User: Which surface does this minibinder cover on its target, the N-acetyltransferase ESCO zinc-finger domain-containing protein from Cystobacterineae?

Target: MYDNYIPSSVRCSTCDLGYAPADAGDRRWHATYHARVDKLAVRLGRRPAGRREQERQKDEGDQLLRHGATLDEKLRGADLVLTALYDREVLHCLHRARPGQTPSFTSFLLTVDLAAVVGQEVAPHVLRQHGLCARGPTEERHWEEPRAVTQPGSLHGA

Starting binder: MSENARLLEALRQAKERGDRDAALAALDAIFRSKGVERARVPPEEIEELLTNKSFDYFFHAASNAR

Expert: It covers the target's short helix from Thr106 to Thr111, the loops on either side, and a patch from Leu127 to Ala134. Several binder side chains gather around target Leu110. All structures and binding effects here come from a prediction model, not from experiments.

User: With the starting design as the baseline, what does L8Y/A39M do?

Expert: Binder Leu8 rests against target Thr111, while Ala39 has no lasting contact. The variant is much less likely to bind, by the model. Tyr8 still meets Thr111 and Met39 finds no partner, but the binder shifts, perhaps to accommodate the larger ring.

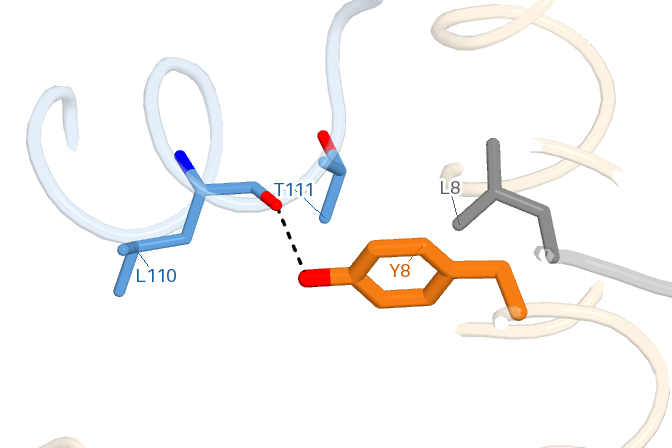
L8Y near target Leu110 and Thr111, with the old side chain gray, the new one orange and target residues blue. Only one of the repeated predictions is pictured each time, with dashes for its possible hydrogen bonds; some don't hold up in repeat predictions, and the text doesn't count them.

User: And G35A/V41S?

Expert: Both are in a binder loop, where Gly35 grazes target Cys133 and Val41 lies against Leu110. The modelled interaction gets far weaker, with no reliable placement of the binder. The loop may need glycine's backbone freedom, valine's hydrophobic contact, or both.

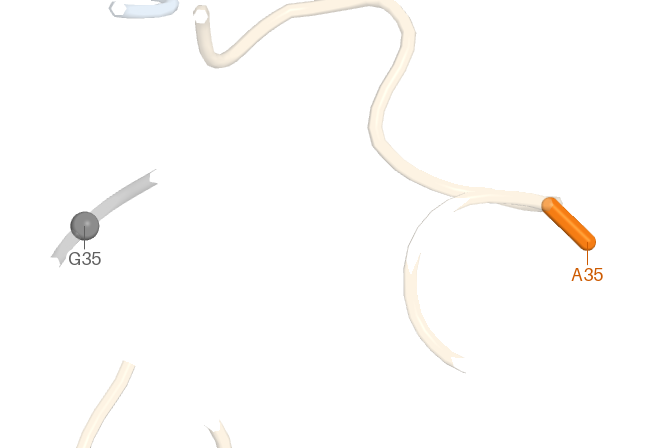
G35A, with the variant laid onto the baseline's pose and no target residue close enough to draw.

User: What about K34V/R38Y?

Expert: Lys34, in the binder's second helix, leans on target Leu110 and hydrogen-bonds to the Val112 backbone. Arg38 has no regular partner. This is a much poorer predicted binder. The pose moves, Val34 only brushes target Leu127, and Tyr38 stays unengaged. Valine lacks lysine's reach and amino group, a plausible cause.

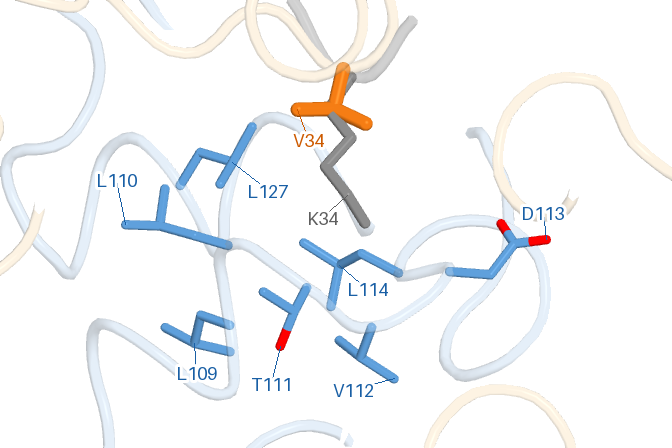
K34V beside target Leu109 through Leu114 and Leu127.

User: How does I30Y/P43Y fare?

Expert: Binder Ile30 skims target Leu110, and Pro43 in the third helix makes no sustained contact. By the model, binding becomes far less likely. Tyr30 only grazes Leu110 and Thr111, Tyr43 gains nothing, and binder Asn4 and Leu8 lose their contacts as the pose shifts. Either ring might disturb how the binder's helices fit together.

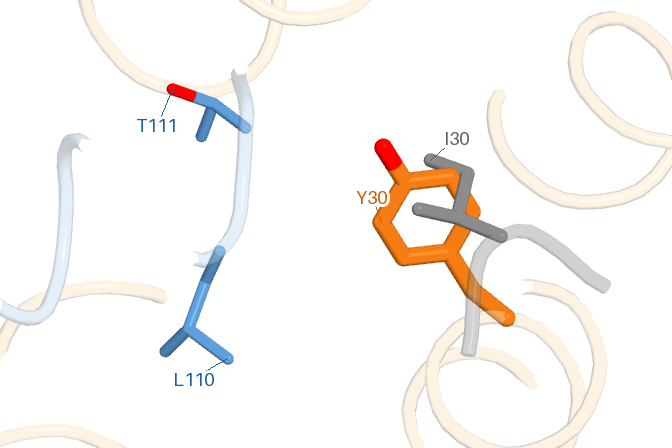
I30Y near target Leu110 and Thr111.

User: What happens with S54A/F59M?

Expert: In the binder's fourth helix, Ser54 lightly touches target Gln101, while Phe59 has no consistent contact. The modelled interaction is about unchanged. Met59 reaches target Thr111, binder Phe58 picks up Tyr86 and Val90, and Ala54 remains marginal. The added packing brings no evident benefit, so the baseline stays.

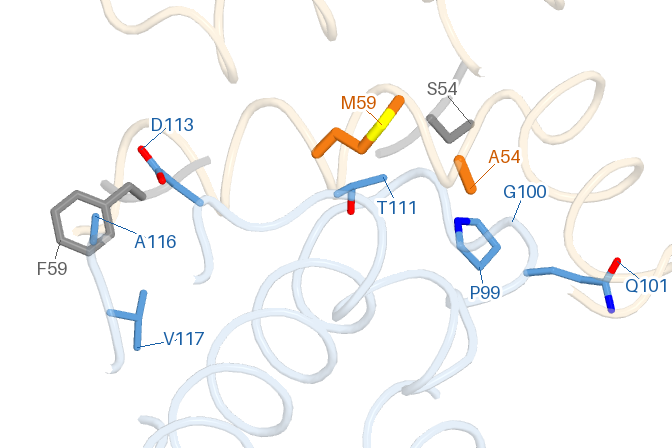
S54A/F59M with target Pro99 through Gln101, Thr111 and nearby residues.

User: And E45D/K53P?

Expert: Binder Glu45 hydrogen-bonds to target Ser104 and Ser107 and sits against Thr106. Lys53 has no stable partner. The variant is a better predicted binder and becomes the baseline. Asp45 keeps the same contacts, Pro53 meets target Gly100, binder Glu48 gains Pro103 and the Ser104 backbone, and binder Phe55 reaches Thr111. A shorter acid may seat more closely, and proline may steady the start of the fourth helix, but their contributions cannot be separated.

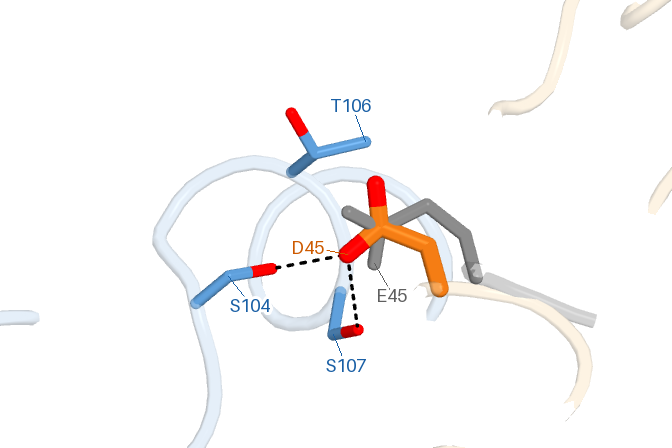
E45D beside target Ser104, Thr106 and Ser107.

User: What does L8Q/R40I do to that baseline?

Expert: Binder Leu8 contacts target Thr111, and Arg40 stretches along Gly131 through Ala134. The modelled interaction weakens sharply. Gln8 adds a hydrogen bond to the Thr111 backbone, but Ile40 merely grazes Gly131, and binder Glu37 loses its backbone bond with Leu132. Isoleucine is probably too short to cover this loop, though losing Leu8 may also matter.

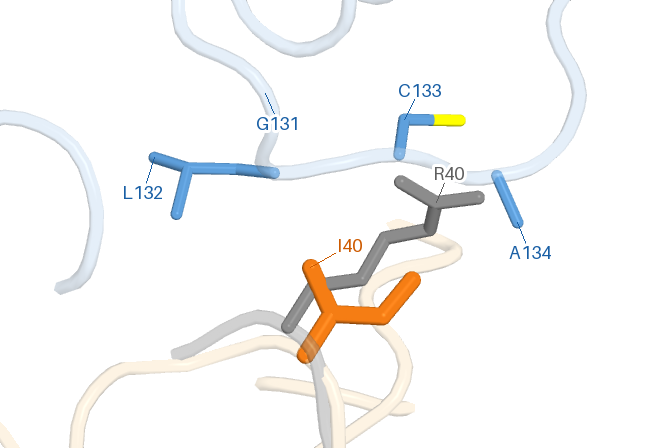
R40I beside target Gly131 through Ala134.

User: How about F55N/N64Y?

Expert: Binder Phe55 rests on target Thr111, and Asn64 has no steady partner. The model finds the variant about as likely to bind as the baseline. Asn55 loses its contact, while Tyr64 reaches target Lys58, Val81, Leu85 and Val117. Binder Phe58 trades Tyr86 and Glu89 for Thr111, so gains and losses may cancel.

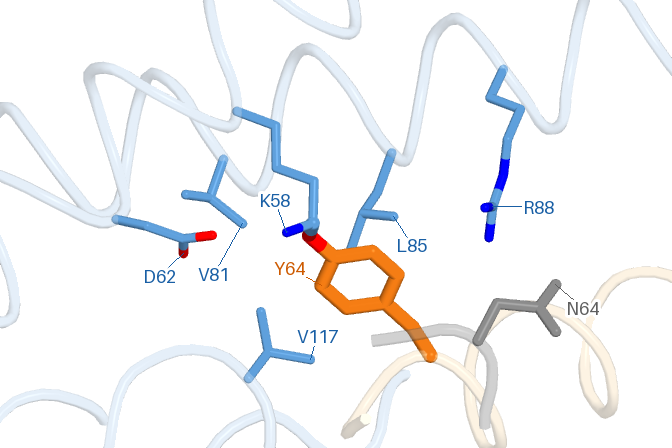
N64Y among target Lys58, Val81, Leu85, Val117 and nearby residues.

User: And D45E/L49M?

Expert: Binder Asp45 bonds to target Ser104 and Ser107, and Leu49 lies against Ser107 and Leu110. The result is a poorer predicted binder. Glu45 keeps the serine bonds, but Met49 retains only Leu110, and binder Glu48 loses its bond to Ser107. The longer acid or the more flexible methionine could loosen the fit here.

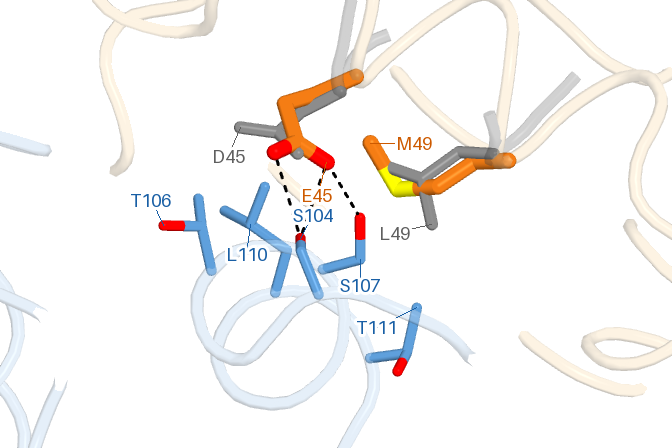
D45E/L49M with target Ser104, Thr106, Ser107, Leu110 and Thr111.

User: What comes of Y57E/A65V?

Expert: Binder Tyr57 touches target Cys93 and Arg98, while Ala65, near the binder's end, is unengaged. Predicted binding holds roughly level. Glu57 forms a salt bridge with target Arg96, and Val65 meets Leu85 and Val117. These peripheral contacts may only make up for the lost ring.

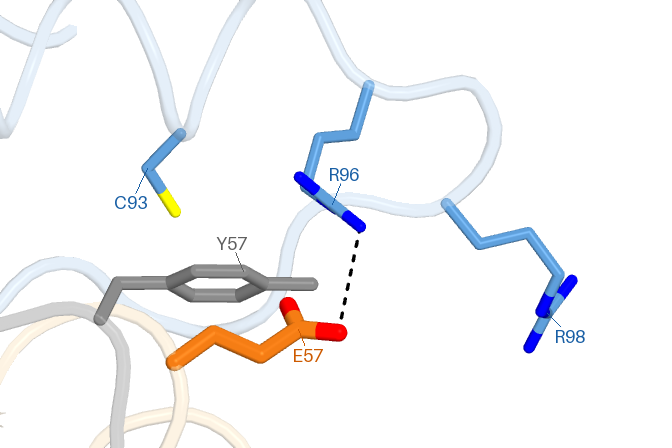
Y57E near target Cys93, Arg96 and Arg98.

User: And V36L/A62L?

Expert: Binder Val36 nestles among target Leu110, Leu127 and Leu132, and Ala62 just reaches Val112. The modelled interaction gets weaker. Leu62 gains packing on target Phe108, Thr111 and Val112, but Leu36 keeps only Leu132, which binder Glu37 and Arg40 both release. The larger residue at 36 may push the binder's loop out of place.

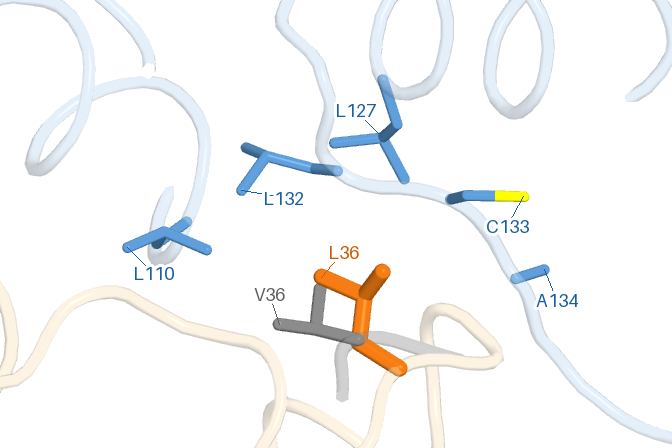
V36L with target Leu110, Leu127 and Leu132 through Ala134.

User: What about F31Y/L49I?

Expert: Binder Phe31 and Leu49 both press on target Leu110, with Leu49 also on Ser107. The variant is far less likely to bind, by the model. Both replacements keep those partners, so the contacts do not explain it. Tyrosine's hydroxyl could be costly in hydrophobic surroundings.

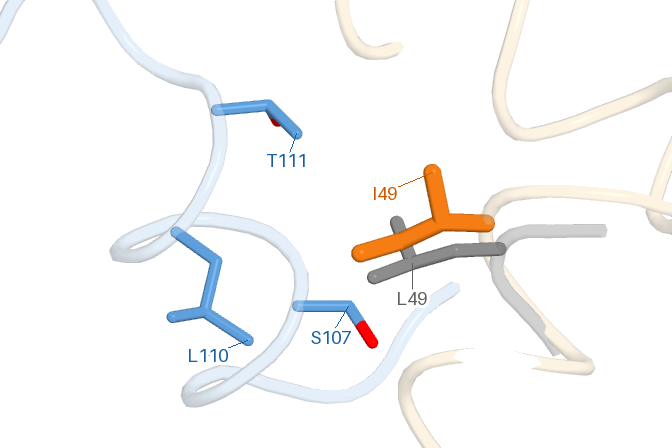
L49I beside target Ser107, Leu110 and Thr111.

User: How does S54L/Y57T do?

Expert: Binder Ser54 hydrogen-bonds to the backbone of target Pro99, and Tyr57 contacts Cys93 and Arg98. The modelled interaction hardly changes. Leu54 trades the bond for packing on Arg98 and Gln101, and Thr57 has no lasting contact. Tyr57 again looks replaceable.

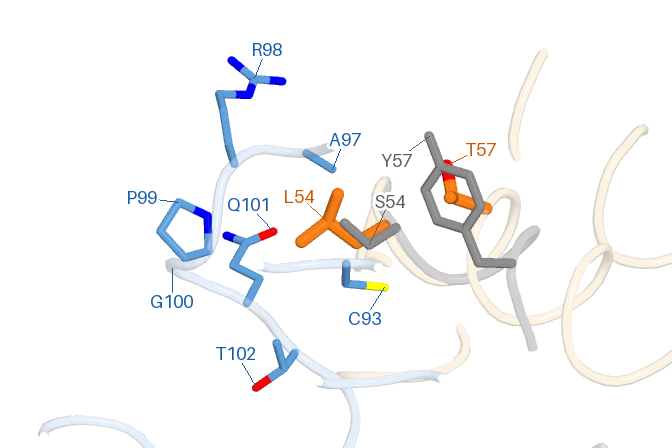
S54L/Y57T with target Cys93 and Ala97 through Thr102.

User: And N4F/E37D?

Expert: Asn4, in the binder's first helix, bonds to the backbone of target Thr111 and touches Asp113. Binder Glu37 pairs backbones with Leu132 and lies against Ala134. Binding becomes less likely, by the model. Phe4 covers Thr111 through Asp113 without the hydrogen bond, while Asp37 keeps its backbone bond but loses Ala134. Either loss could be responsible.

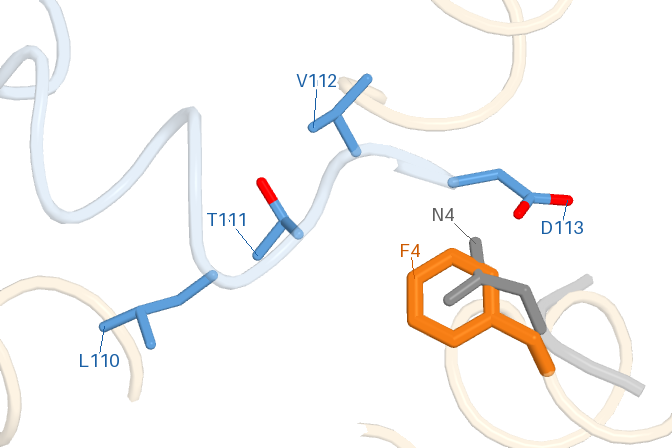
N4F beside target Leu110 through Asp113.

User: What does E48D/L49Y do?

Expert: Binder Glu48 touches target Pro103 and bonds to Ser107 and the Ser104 backbone. Leu49 sits on Ser107 and Leu110. This variant is a far poorer predicted binder. Tyr49 adds hydrogen bonds to Thr111 and the Ser107 backbone, but Asp48 loses its hold, and binder Phe55 leaves Thr111. Aspartate probably falls short, and the ring may crowd its neighbors.

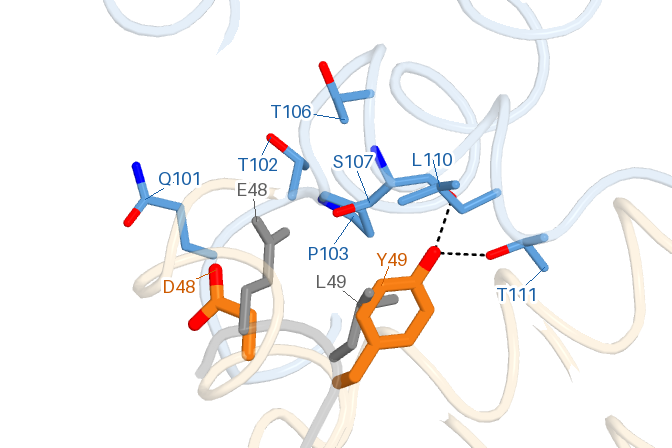
E48D/L49Y with target Gln101 through Pro103, Thr106, Ser107, Leu110 and Thr111.

User: And L49I/A62I?

Expert: Binder Leu49 contacts target Ser107 and Leu110, and Ala62 grazes Val112. The predicted binder is neither clearly better nor poorer. Ile49 adds Thr111, and Ile62 lies against Phe108 and Val112. Isoleucine thus seems tolerated at 49, which points to F31Y in the earlier pairing, unless A62I compensates here.

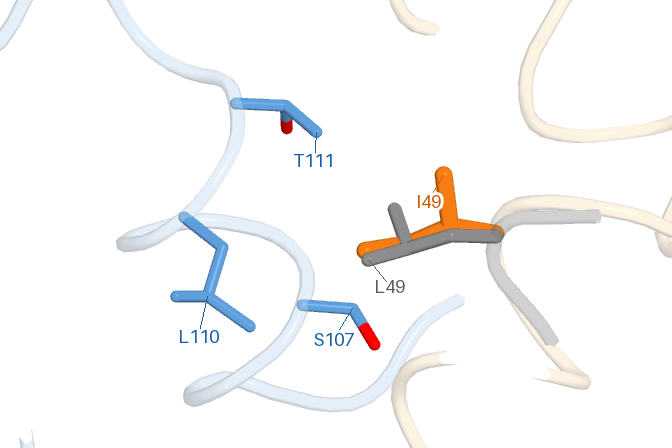
L49I near target Ser107, Leu110 and Thr111.

User: How about F55W/F58M?

Expert: Binder Phe55 touches target Thr111, and Phe58 sits among Tyr86, Glu89, Val90, Pro103 and Phe108. The likelihood of binding stays much the same, by the model. Trp55 adds Pro103, while Met58 gives up Tyr86 and Val90. This area seems to accept varied hydrophobic shapes.

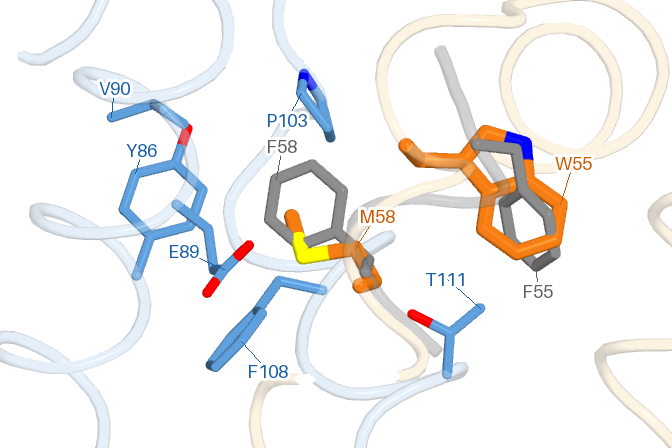
F55W/F58M with target Tyr86, Glu89, Val90, Pro103, Phe108 and Thr111.

User: And S54Q/F55M?

Expert: Binder Ser54 bonds to the backbone of target Pro99, and Phe55 rests on Thr111. The modelled interaction gets stronger, and both edits join the baseline. Gln54 hydrogen-bonds to the backbones of Arg98, Pro99 and Gly100 and touches Cys93, Gln101 and Pro103. Met55 spans Pro103, Ser107 and Thr111. Glutamine's long, polar side chain likely suits the loop's exposed backbone in a way alanine and leucine cannot, though methionine may share the credit.

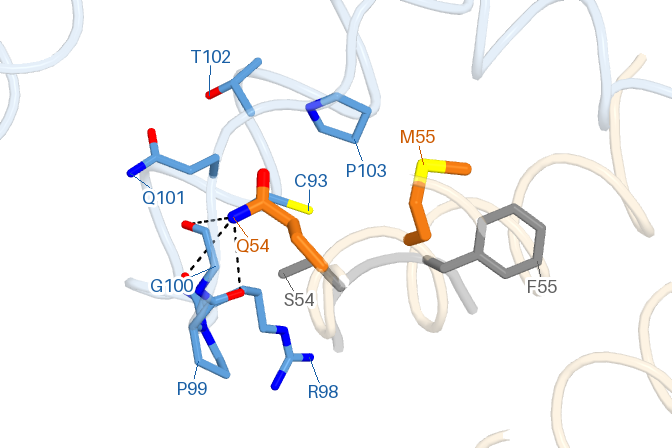
S54Q/F55M with target Cys93 and Arg98 through Pro103.

User: Which design comes out best overall?

Expert: The one carrying E45D/K53P/S54Q/F55M, a better predicted binder than the start, with a confidently modelled interface.

Final binder: MSENARLLEALRQAKERGDRDAALAALDAIFRSKGVERARVPPEDIEELLTNPQMDYFFHAASNAR

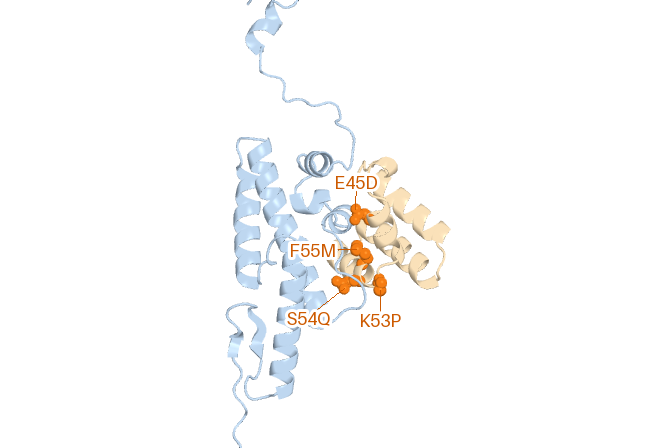
The final complex, with the target pale blue, the binder pale orange and side chains that differ from the start as orange spheres.

User: So what does this target want from a binder?

Expert: The predictions favor a close hydrophobic fit around target Leu110, supplied by binder Phe31, Val36, Val41 and leucine or isoleucine at 49, with Leu8 on neighboring Thr111. Around that, they favor polar groups with the right reach: binder Asn4 and Lys34 for the backbone of target Thr111 and Val112, Asp45 and Glu48 for target Ser104 and Ser107, and Glu37 and Arg40 along the target's loop at Leu132. Binder Pro53, Gln54 and Met55 suit the stretch from target Arg98 to Thr111, with a hydrophobic residue at 58 beside them.

The predictions discourage tyrosine at binder positions 8, 30, 31 and 49, a larger residue at 36, and shorter side chains at 34, 37, 40 and 48. Extra contacts near the binder's C-terminus bring no net predicted gain. Since every variant pairs two edits, each preference for a single position remains an inference.